# Substitutions in an antibody Fv against a glutaredoxin domain

The target was a glutaredoxin domain-containing protein from Pseudomonadaceae: MSDNYLYQKDGCPFAAKASQLLDRHGITYRVHVFADETEERMFKEEQGVSTTPQIFLDGQRIGGYDELAAHFGEQPEPV

The starting binder was an antibody Fv: VH: QVQLQESGPGLVKPSETLSLTCTVSGFSVSYSSLHWVRQAPGKGLEWLGVIDPRGRTEYNTPFTSRLTISVDTSKNQFSLKLSSVTAADTAVYYCARETWLPLAHWGQGTLVTVSS VL: EIVLTQSPDFQSVTPKEKVTITCRASQSVRKSLHWYQQKPDQSPKLLIKHASTLASGIPSRFSGSGSGTDFTLTINSLEAEDAATYYCQQSKKFPFTFGQGTKLEIK

Predicted complex (target, then binder):
Amino acid sequence: MSDNYLYQKDGCPFAAKASQLLDRHGITYRVHVFADETEERMFKEEQGVSTTPQIFLDGQRIGGYDELAAHFGEQPEPV
Amino acid sequence: QVQLQESGPGLVKPSETLSLTCTVSGFSVSYSSLHWVRQAPGKGLEWLGVIDPRGRTEYNTPFTSRLTISVDTSKNQFSLKLSSVTAADTAVYYCARETWLPLAHWGQGTLVTVSS
Amino acid sequence: EIVLTQSPDFQSVTPKEKVTITCRASQSVRKSLHWYQQKPDQSPKLLIKHASTLASGIPSRFSGSGSGTDFTLTINSLEAEDAATYYCQQSKKFPFTFGQGTKLEIK
Repeated sequence: MSDNYLYQKDGCPFAAKASQLLDRHGITYRVHVFADETEERMFKEEQGVSTTPQIFLDGQRIGGYDELAAHFGEQPEPV
Repeated sequence: QVQLQESGPGLVKPSETLSLTCTVSGFSVSYSSLHWVRQAPGKGLEWLGVIDPRGRTEYNTPFTSRLTISVDTSKNQFSLKLSSVTAADTAVYYCARETWLPLAHWGQGTLVTVSS
Repeated sequence: EIVLTQSPDFQSVTPKEKVTITCRASQSVRKSLHWYQQKPDQSPKLLIKHASTLASGIPSRFSGSGSGTDFTLTINSLEAEDAATYYCQQSKKFPFTFGQGTKLEIK
């Protein structure tokens, strides 16, 4: 199972919440932390998204933390 | 600039442990999935394994009992140890950085020969 | 494990010809299929990511297509500098695997 991903910048509180949510649901995933703002910008442009973190499950883009919470039928917690 | 450079002994005796280090710059080793890939002379590419930012490893099936991949964040390096080597382990060894799935950045490779 | 089978193993080609290399996966990898070029005594270089997306700095004469199990790398109007070995690689499941390689030489 290599198709679950969390793309984030270092130190992001929403990414930390997304990680906790994925871990609680027993999902194995891989993480990529952008080296700098240029790398994050390139990712956002290639993926057509305006924000990070971004979560992919089984190769499908779920969105950020709020969308991941909704994916599990849960309410997002404040950061 | 992102750079990766392999280093280690070019000659290892049979039954001993092959030990290589990849020194990286332009990013922290703790930010990317980092891979080892090898290529025996005249042969194709063989994926060995990966370590991710959470410290989890995956190893190719033939190597699960012999391979260890580890990270040293203080030196911005990651390493390969392959135990109990034979002549079949003679290859050019590459370290590589994963960016959104493909292996986008590679070291130049280092030849390791296993010989008595 | 997902086996990738490339065709042909070897091809001798004339400059300006169109070259097609195929990669067949033993099970679906969806779009998680990438192509690399390796010239003699060099590291592999990423050409195509996610089946069809050209990597940064790669000439537009390279293109990729396919999804699932059948993939194609195309070089439209071959240049002499394209003499190399080409590998497909899947990232759908661990272990990651490479095809056996396709060597292109210039006539």

Nothing was measured in a lab: every structure was computed, and each outcome reflects how a prediction rated the interface. Numbering runs sequentially along each chain, and binder residues are labelled heavy or light.

The heavy chain lay along the target strand from R30 to V33, while heavy W100 reached the helix bearing target E39, F43 and E46. Light CDR-L3 met the target's N-terminus, at S2 and D3, and its loop residue D58. Each step modified the incumbent, the best design up to that point.

## Step 1: heavy S33->P and light K92->R

The pair ranked better and became the incumbent. In CDR-H1, heavy P33 traded serine's hydrogen bond to target R30 for packing against target R30 and H32. In CDR-L3, light R92 kept lysine's salt bridges to target D3 and D58, adding contact with target M1 and another backbone hydrogen bond to target S2. This step alone could not apportion the credit.

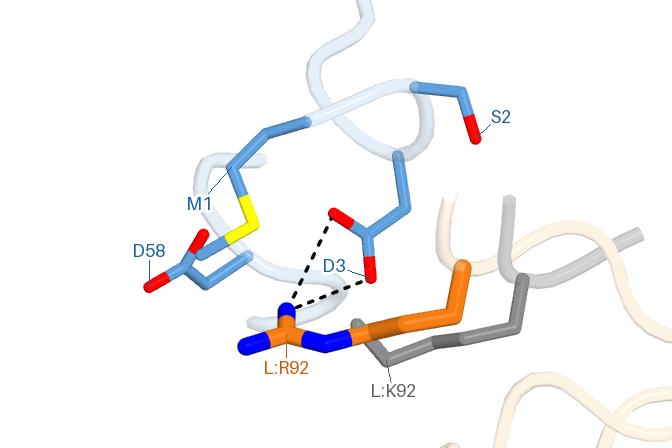
Light K92->R beside target M1, S2, D3 and D58, with the old side chain gray, the new one orange and target residues blue. Throughout, dashed lines are the polar contacts of just the one model drawn; the text counts only contacts that most of the models share.

## Step 2: heavy P33->Y

Tyrosine came out far behind in the prediction. Proline had rested against target R30 and H32, whereas this variant could not be placed reliably. The space was probably too tight for an aromatic ring.

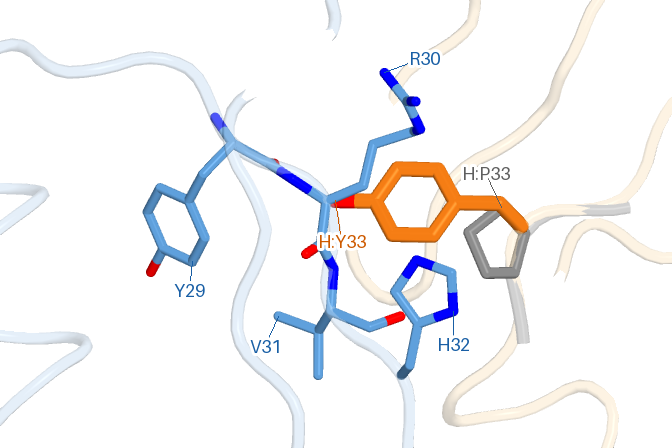
Heavy P33->Y, overlaid on the earlier pose, with target Y29 to H32.

## Step 3: heavy R97->Y and heavy E98->T

These substitutions were predicted to be severely damaging. They removed two CDR-H3 salt bridges, heavy R97 to target E39 and heavy E98 to target R30, and no trustworthy arrangement emerged. Charge pairing likely mattered, though neither bridge was tested alone.

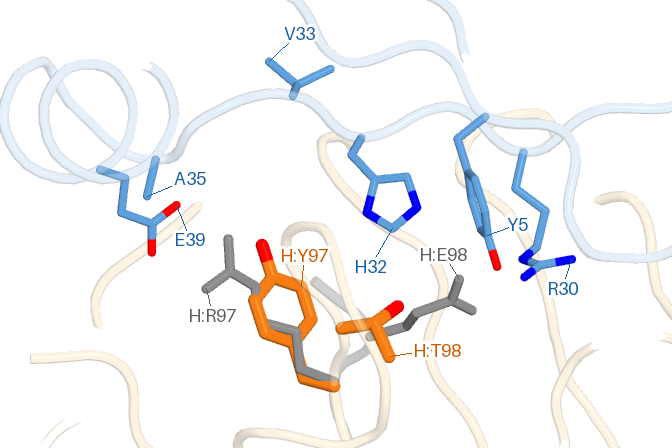
Heavy R97->Y and E98->T, overlaid on the earlier pose, with target R30, H32 and E39.

## Step 4: light T53->H

This variant ranked far worse. The CDR-L2 threonine had only grazed target E46, and histidine found no lasting contact. Elsewhere, light R92 lost a backbone hydrogen bond to target S2, but such small shifts do not readily explain the drop.

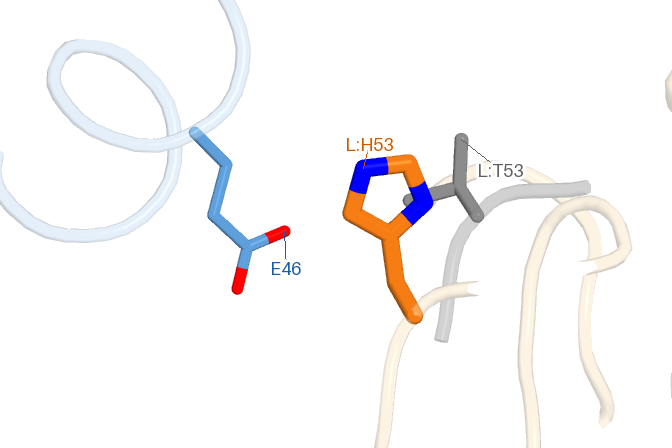
Light T53->H with target E46.

## Step 5: light S91->E

Glutamate came out far ahead in the prediction and was carried forward. This CDR-L3 position kept its backbone hydrogen bond to target S2, and now also made a hydrogen bond to target Y5 and a salt bridge to target R30. The longer, acidic side chain apparently reached partners that serine could not, giving that arginine a second counter-charge alongside heavy E98.

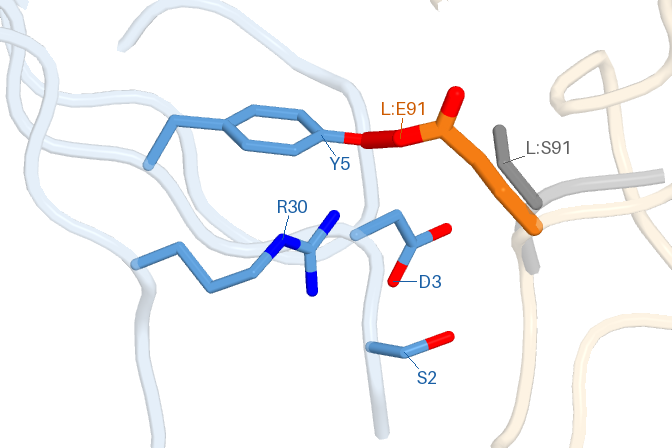
Light S91->E with target S2, D3, Y5 and R30.

## Step 6: heavy P53->A and light S32->V

The combination ranked worse. In CDR-H2, heavy A53 still lay against target V31, as proline had. In CDR-L1, light V32 could not replace serine's hydrogen bond to target D3, and light E91 lost its bond to target Y5. These polar losses are a plausible cause, although removing proline may also have loosened its loop.

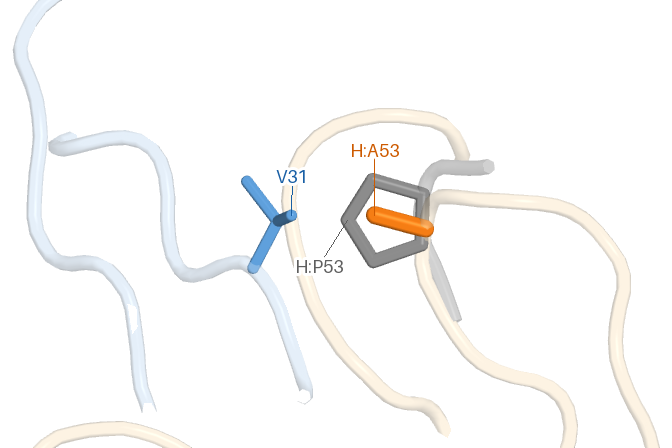
Heavy P53->A with target V31.

## Step 7: heavy P33->S and light F96->W

Together these fell behind the incumbent in the prediction. In CDR-L3, light W96 turned a marginal contact with target S2 into a hydrogen bond. However, heavy S33 gave up proline's packing against target R30 and H32, and heavy E98 lost contacts with that histidine. This fits a preference for proline without isolating it.

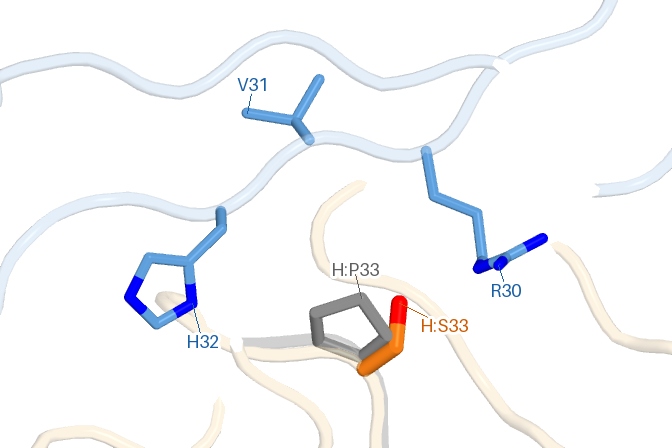
Heavy P33->S with target R30, V31 and H32.

## Step 8: heavy W100->F

The substitution was predicted to be damaging. The CDR-H3 tryptophan had touched target Y7, F34, E39, M42 and F43 while hydrogen bonding to target E46. Phenylalanine reached only target Y7, F43 and E46, without the bond, suggesting that this patch suited a broader ring with an NH donor.

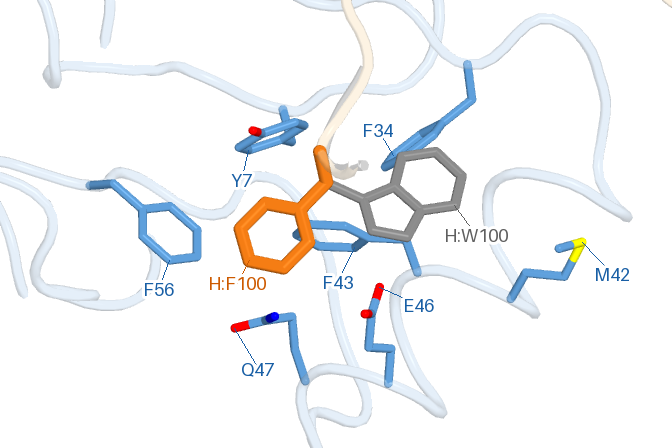
Heavy W100->F with target Y7, F34, M42, F43 and E46.

## Step 9: light F94->S and light F96->M

This design ranked far worse. Light F94 had covered target S2 and R30 and made a backbone hydrogen bond to the former; its replacement held no stable contact. Light position 96 stayed peripheral. Losing the ring at light 94 seems the likelier cause, though either phenylalanine might have supported CDR-L3.

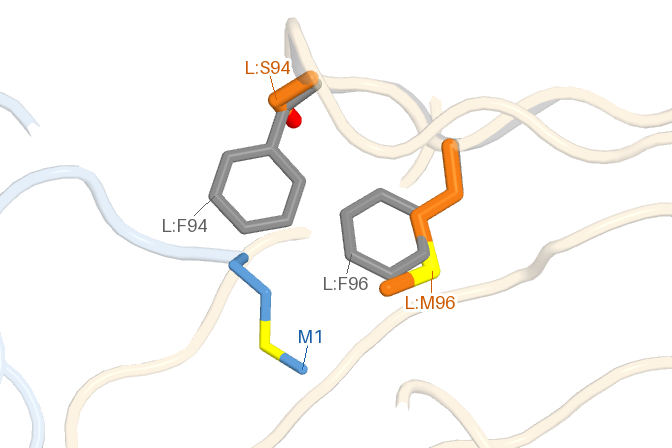
Light F94->S and F96->M with target M1, the old binder overlaid on the new pose.

## Step 10: heavy P33->D and heavy W100->F

The prediction put this pair far behind. Heavy D33 gained a salt bridge to target R30 but lost proline's contact with target H32, and heavy F100 again lacked the hydrogen bond to target E46. The drop exceeded that for heavy W100->F alone, so aspartate probably added a cost, perhaps by crowding an arginine already paired with two acids.

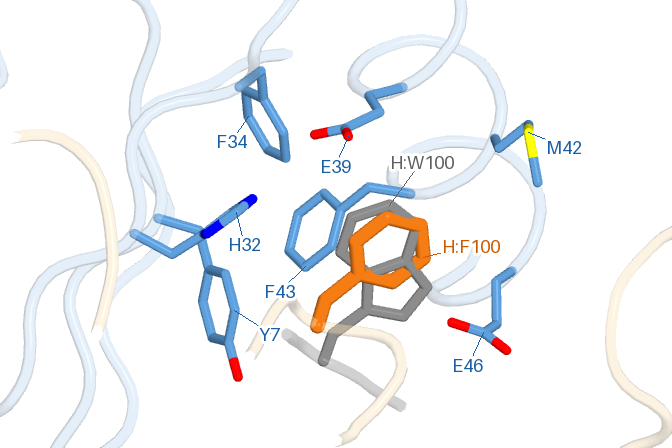
Heavy W100->F with target Y7, F34, E39, M42, F43 and E46.

## Step 11: light S32->H

Histidine was predicted to be highly damaging. Like serine, it hydrogen bonded to target D3, and it added packing there. Across the interface, however, heavy D52 lost packing against target R30, and heavy R54 against target Y29 and V31. The extra bulk may have nudged CDR-H2 away.

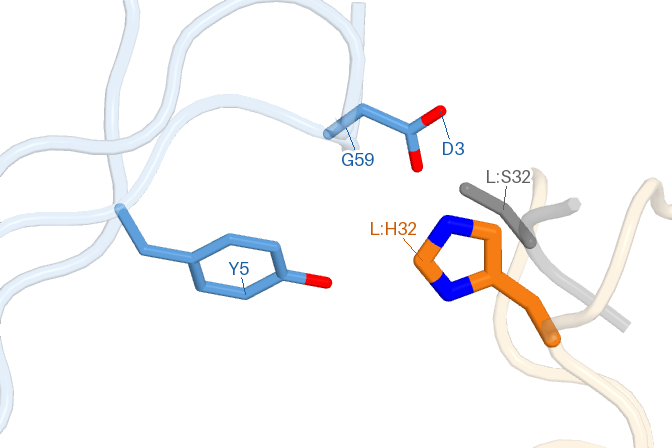
Light S32->H with target D3, Y5 and G59.

## Step 12: heavy Y31->T

Threonine ranked worse. This CDR-H1 position retained its packing and backbone hydrogen bond with target V33, but lost touch with target D10 and A35, presumably because the side chain was too short.

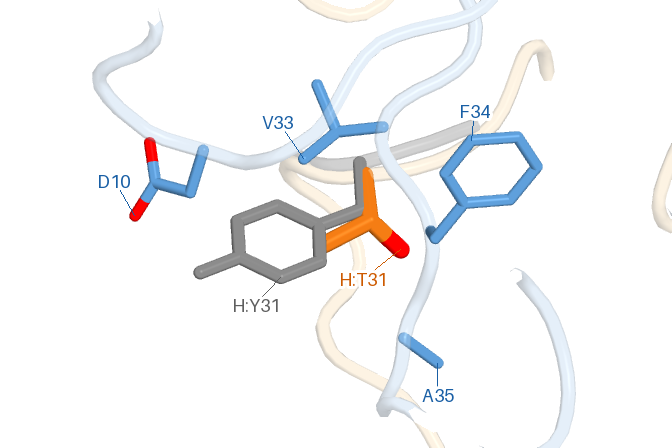
Heavy Y31->T with target D10, V33, F34 and A35.

## Step 13: light R30->A and light R92->Y

The variant came out far behind in the prediction. Light A30, in CDR-L1, lost the salt bridge to target D58. Light Y92 merely brushed target M1 and D3, giving up bridges to target D3 and D58 and backbone bonds to target S2. This acidic patch appeared to need a positive partner.

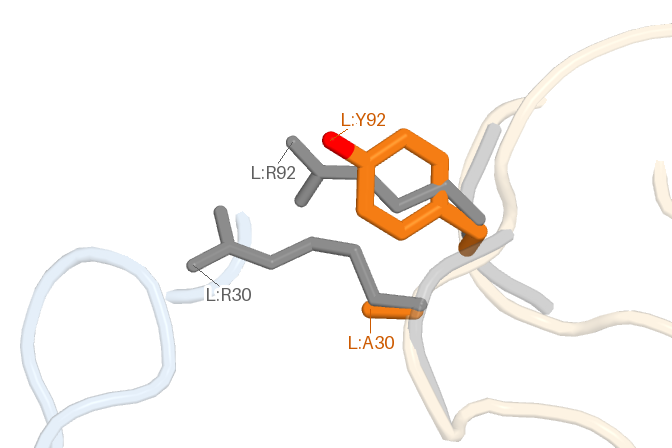
Light R30->A and R92->Y, the old binder overlaid on the new pose, with no target residue close enough to draw.

## Step 14: heavy Y31->A

Alanine was predicted to be damaging. Like threonine, it held on to target V33 but lost target D10 and A35, again suggesting that backbone pairing could not make up for a missing ring.

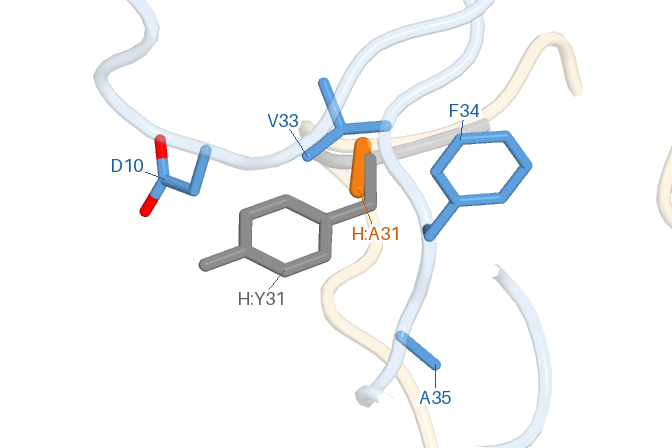
Heavy Y31->A with target D10, V33, F34 and A35.

## Step 15: heavy F27->I and light R30->S

The pair was predicted to be tolerated, ranking about level, and the incumbent stayed. In CDR-H1, heavy I27 settled against target A35, which phenylalanine had only skimmed. Light S30 lost the bridge to target D58. Unless the effects cancelled, that bridge was dispensable, which points to light R92 as the greater loss in step 13.

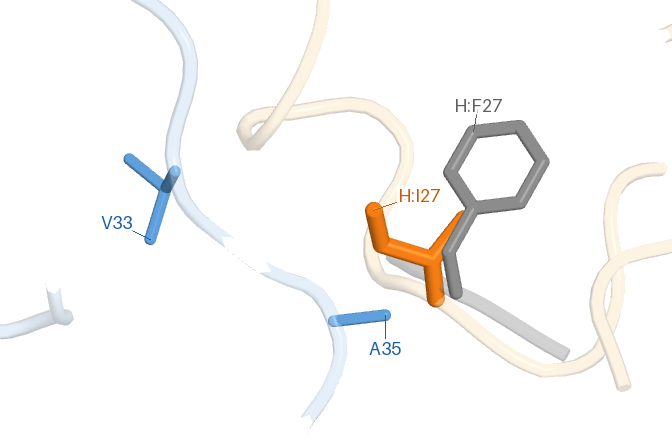
Heavy F27->I with target V33 and A35.

## Step 16: heavy Y31->F and light A55->L

This design ranked better and became the incumbent. Heavy F31 shed tyrosine's hydrogen bond to target D10 but kept the packing against target D10, V33 and A35, so the ring seemed to matter more than the hydroxyl. Light position 55, in CDR-L2, had no persistent target contact before or after. The contacts do not clearly explain the gain, and neither substitution was tested alone.

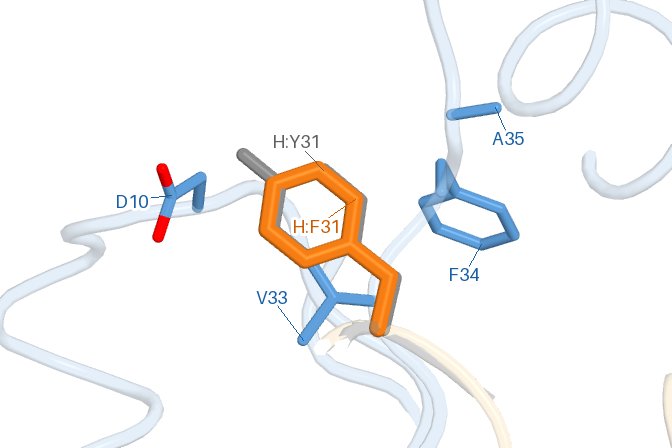
Heavy Y31->F with target D10, V33, F34 and A35.

## The final design and what this target wants

The best design ranked far better than the start and carried heavy Y31->F and S33->P with light A55->L, S91->E and K92->R: VH: QVQLQESGPGLVKPSETLSLTCTVSGFSVSFSPLHWVRQAPGKGLEWLGVIDPRGRTEYNTPFTSRLTISVDTSKNQFSLKLSSVTAADTAVYYCARETWLPLAHWGQGTLVTVSS VL: EIVLTQSPDFQSVTPKEKVTITCRASQSVRKSLHWYQQKPDQSPKLLIKHASTLLSGIPSRFSGSGSGTDFTLTINSLEAEDAATYYCQQERKFPFTFGQGTKLEIK

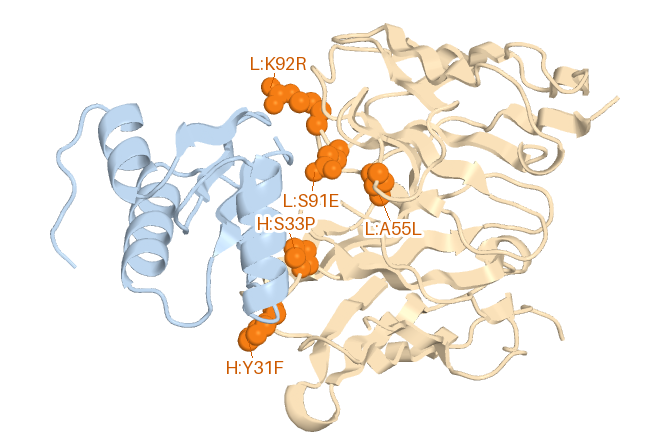
The final complex, with the target pale blue, the binder pale orange and side chains that differ from the start as orange spheres.

The predictions favored matched charges: acids at light 91 and heavy 98 around target R30, and arginine at light 92 between target D3 and D58. Heavy R54, heavy R97 and light K49 also paired with target D23, E39 and E46, respectively, though their individual worth was untested.

They also favored aromatic packing, with tryptophan at heavy 100 against the target helix, a ring at heavy 31 spanning target D10, V33 and A35, and probably phenylalanine at light 94. Compact residues appeared to suit heavy 33 (proline) and light 32 (serine).

The predictions argued against bulk at those two compact sites, shrinking the aromatic contacts, stripping the central salt bridges and placing histidine at light 53. A new local contact was no guarantee of improvement, since several variants gained one while the rest of the modelled interface lost ground.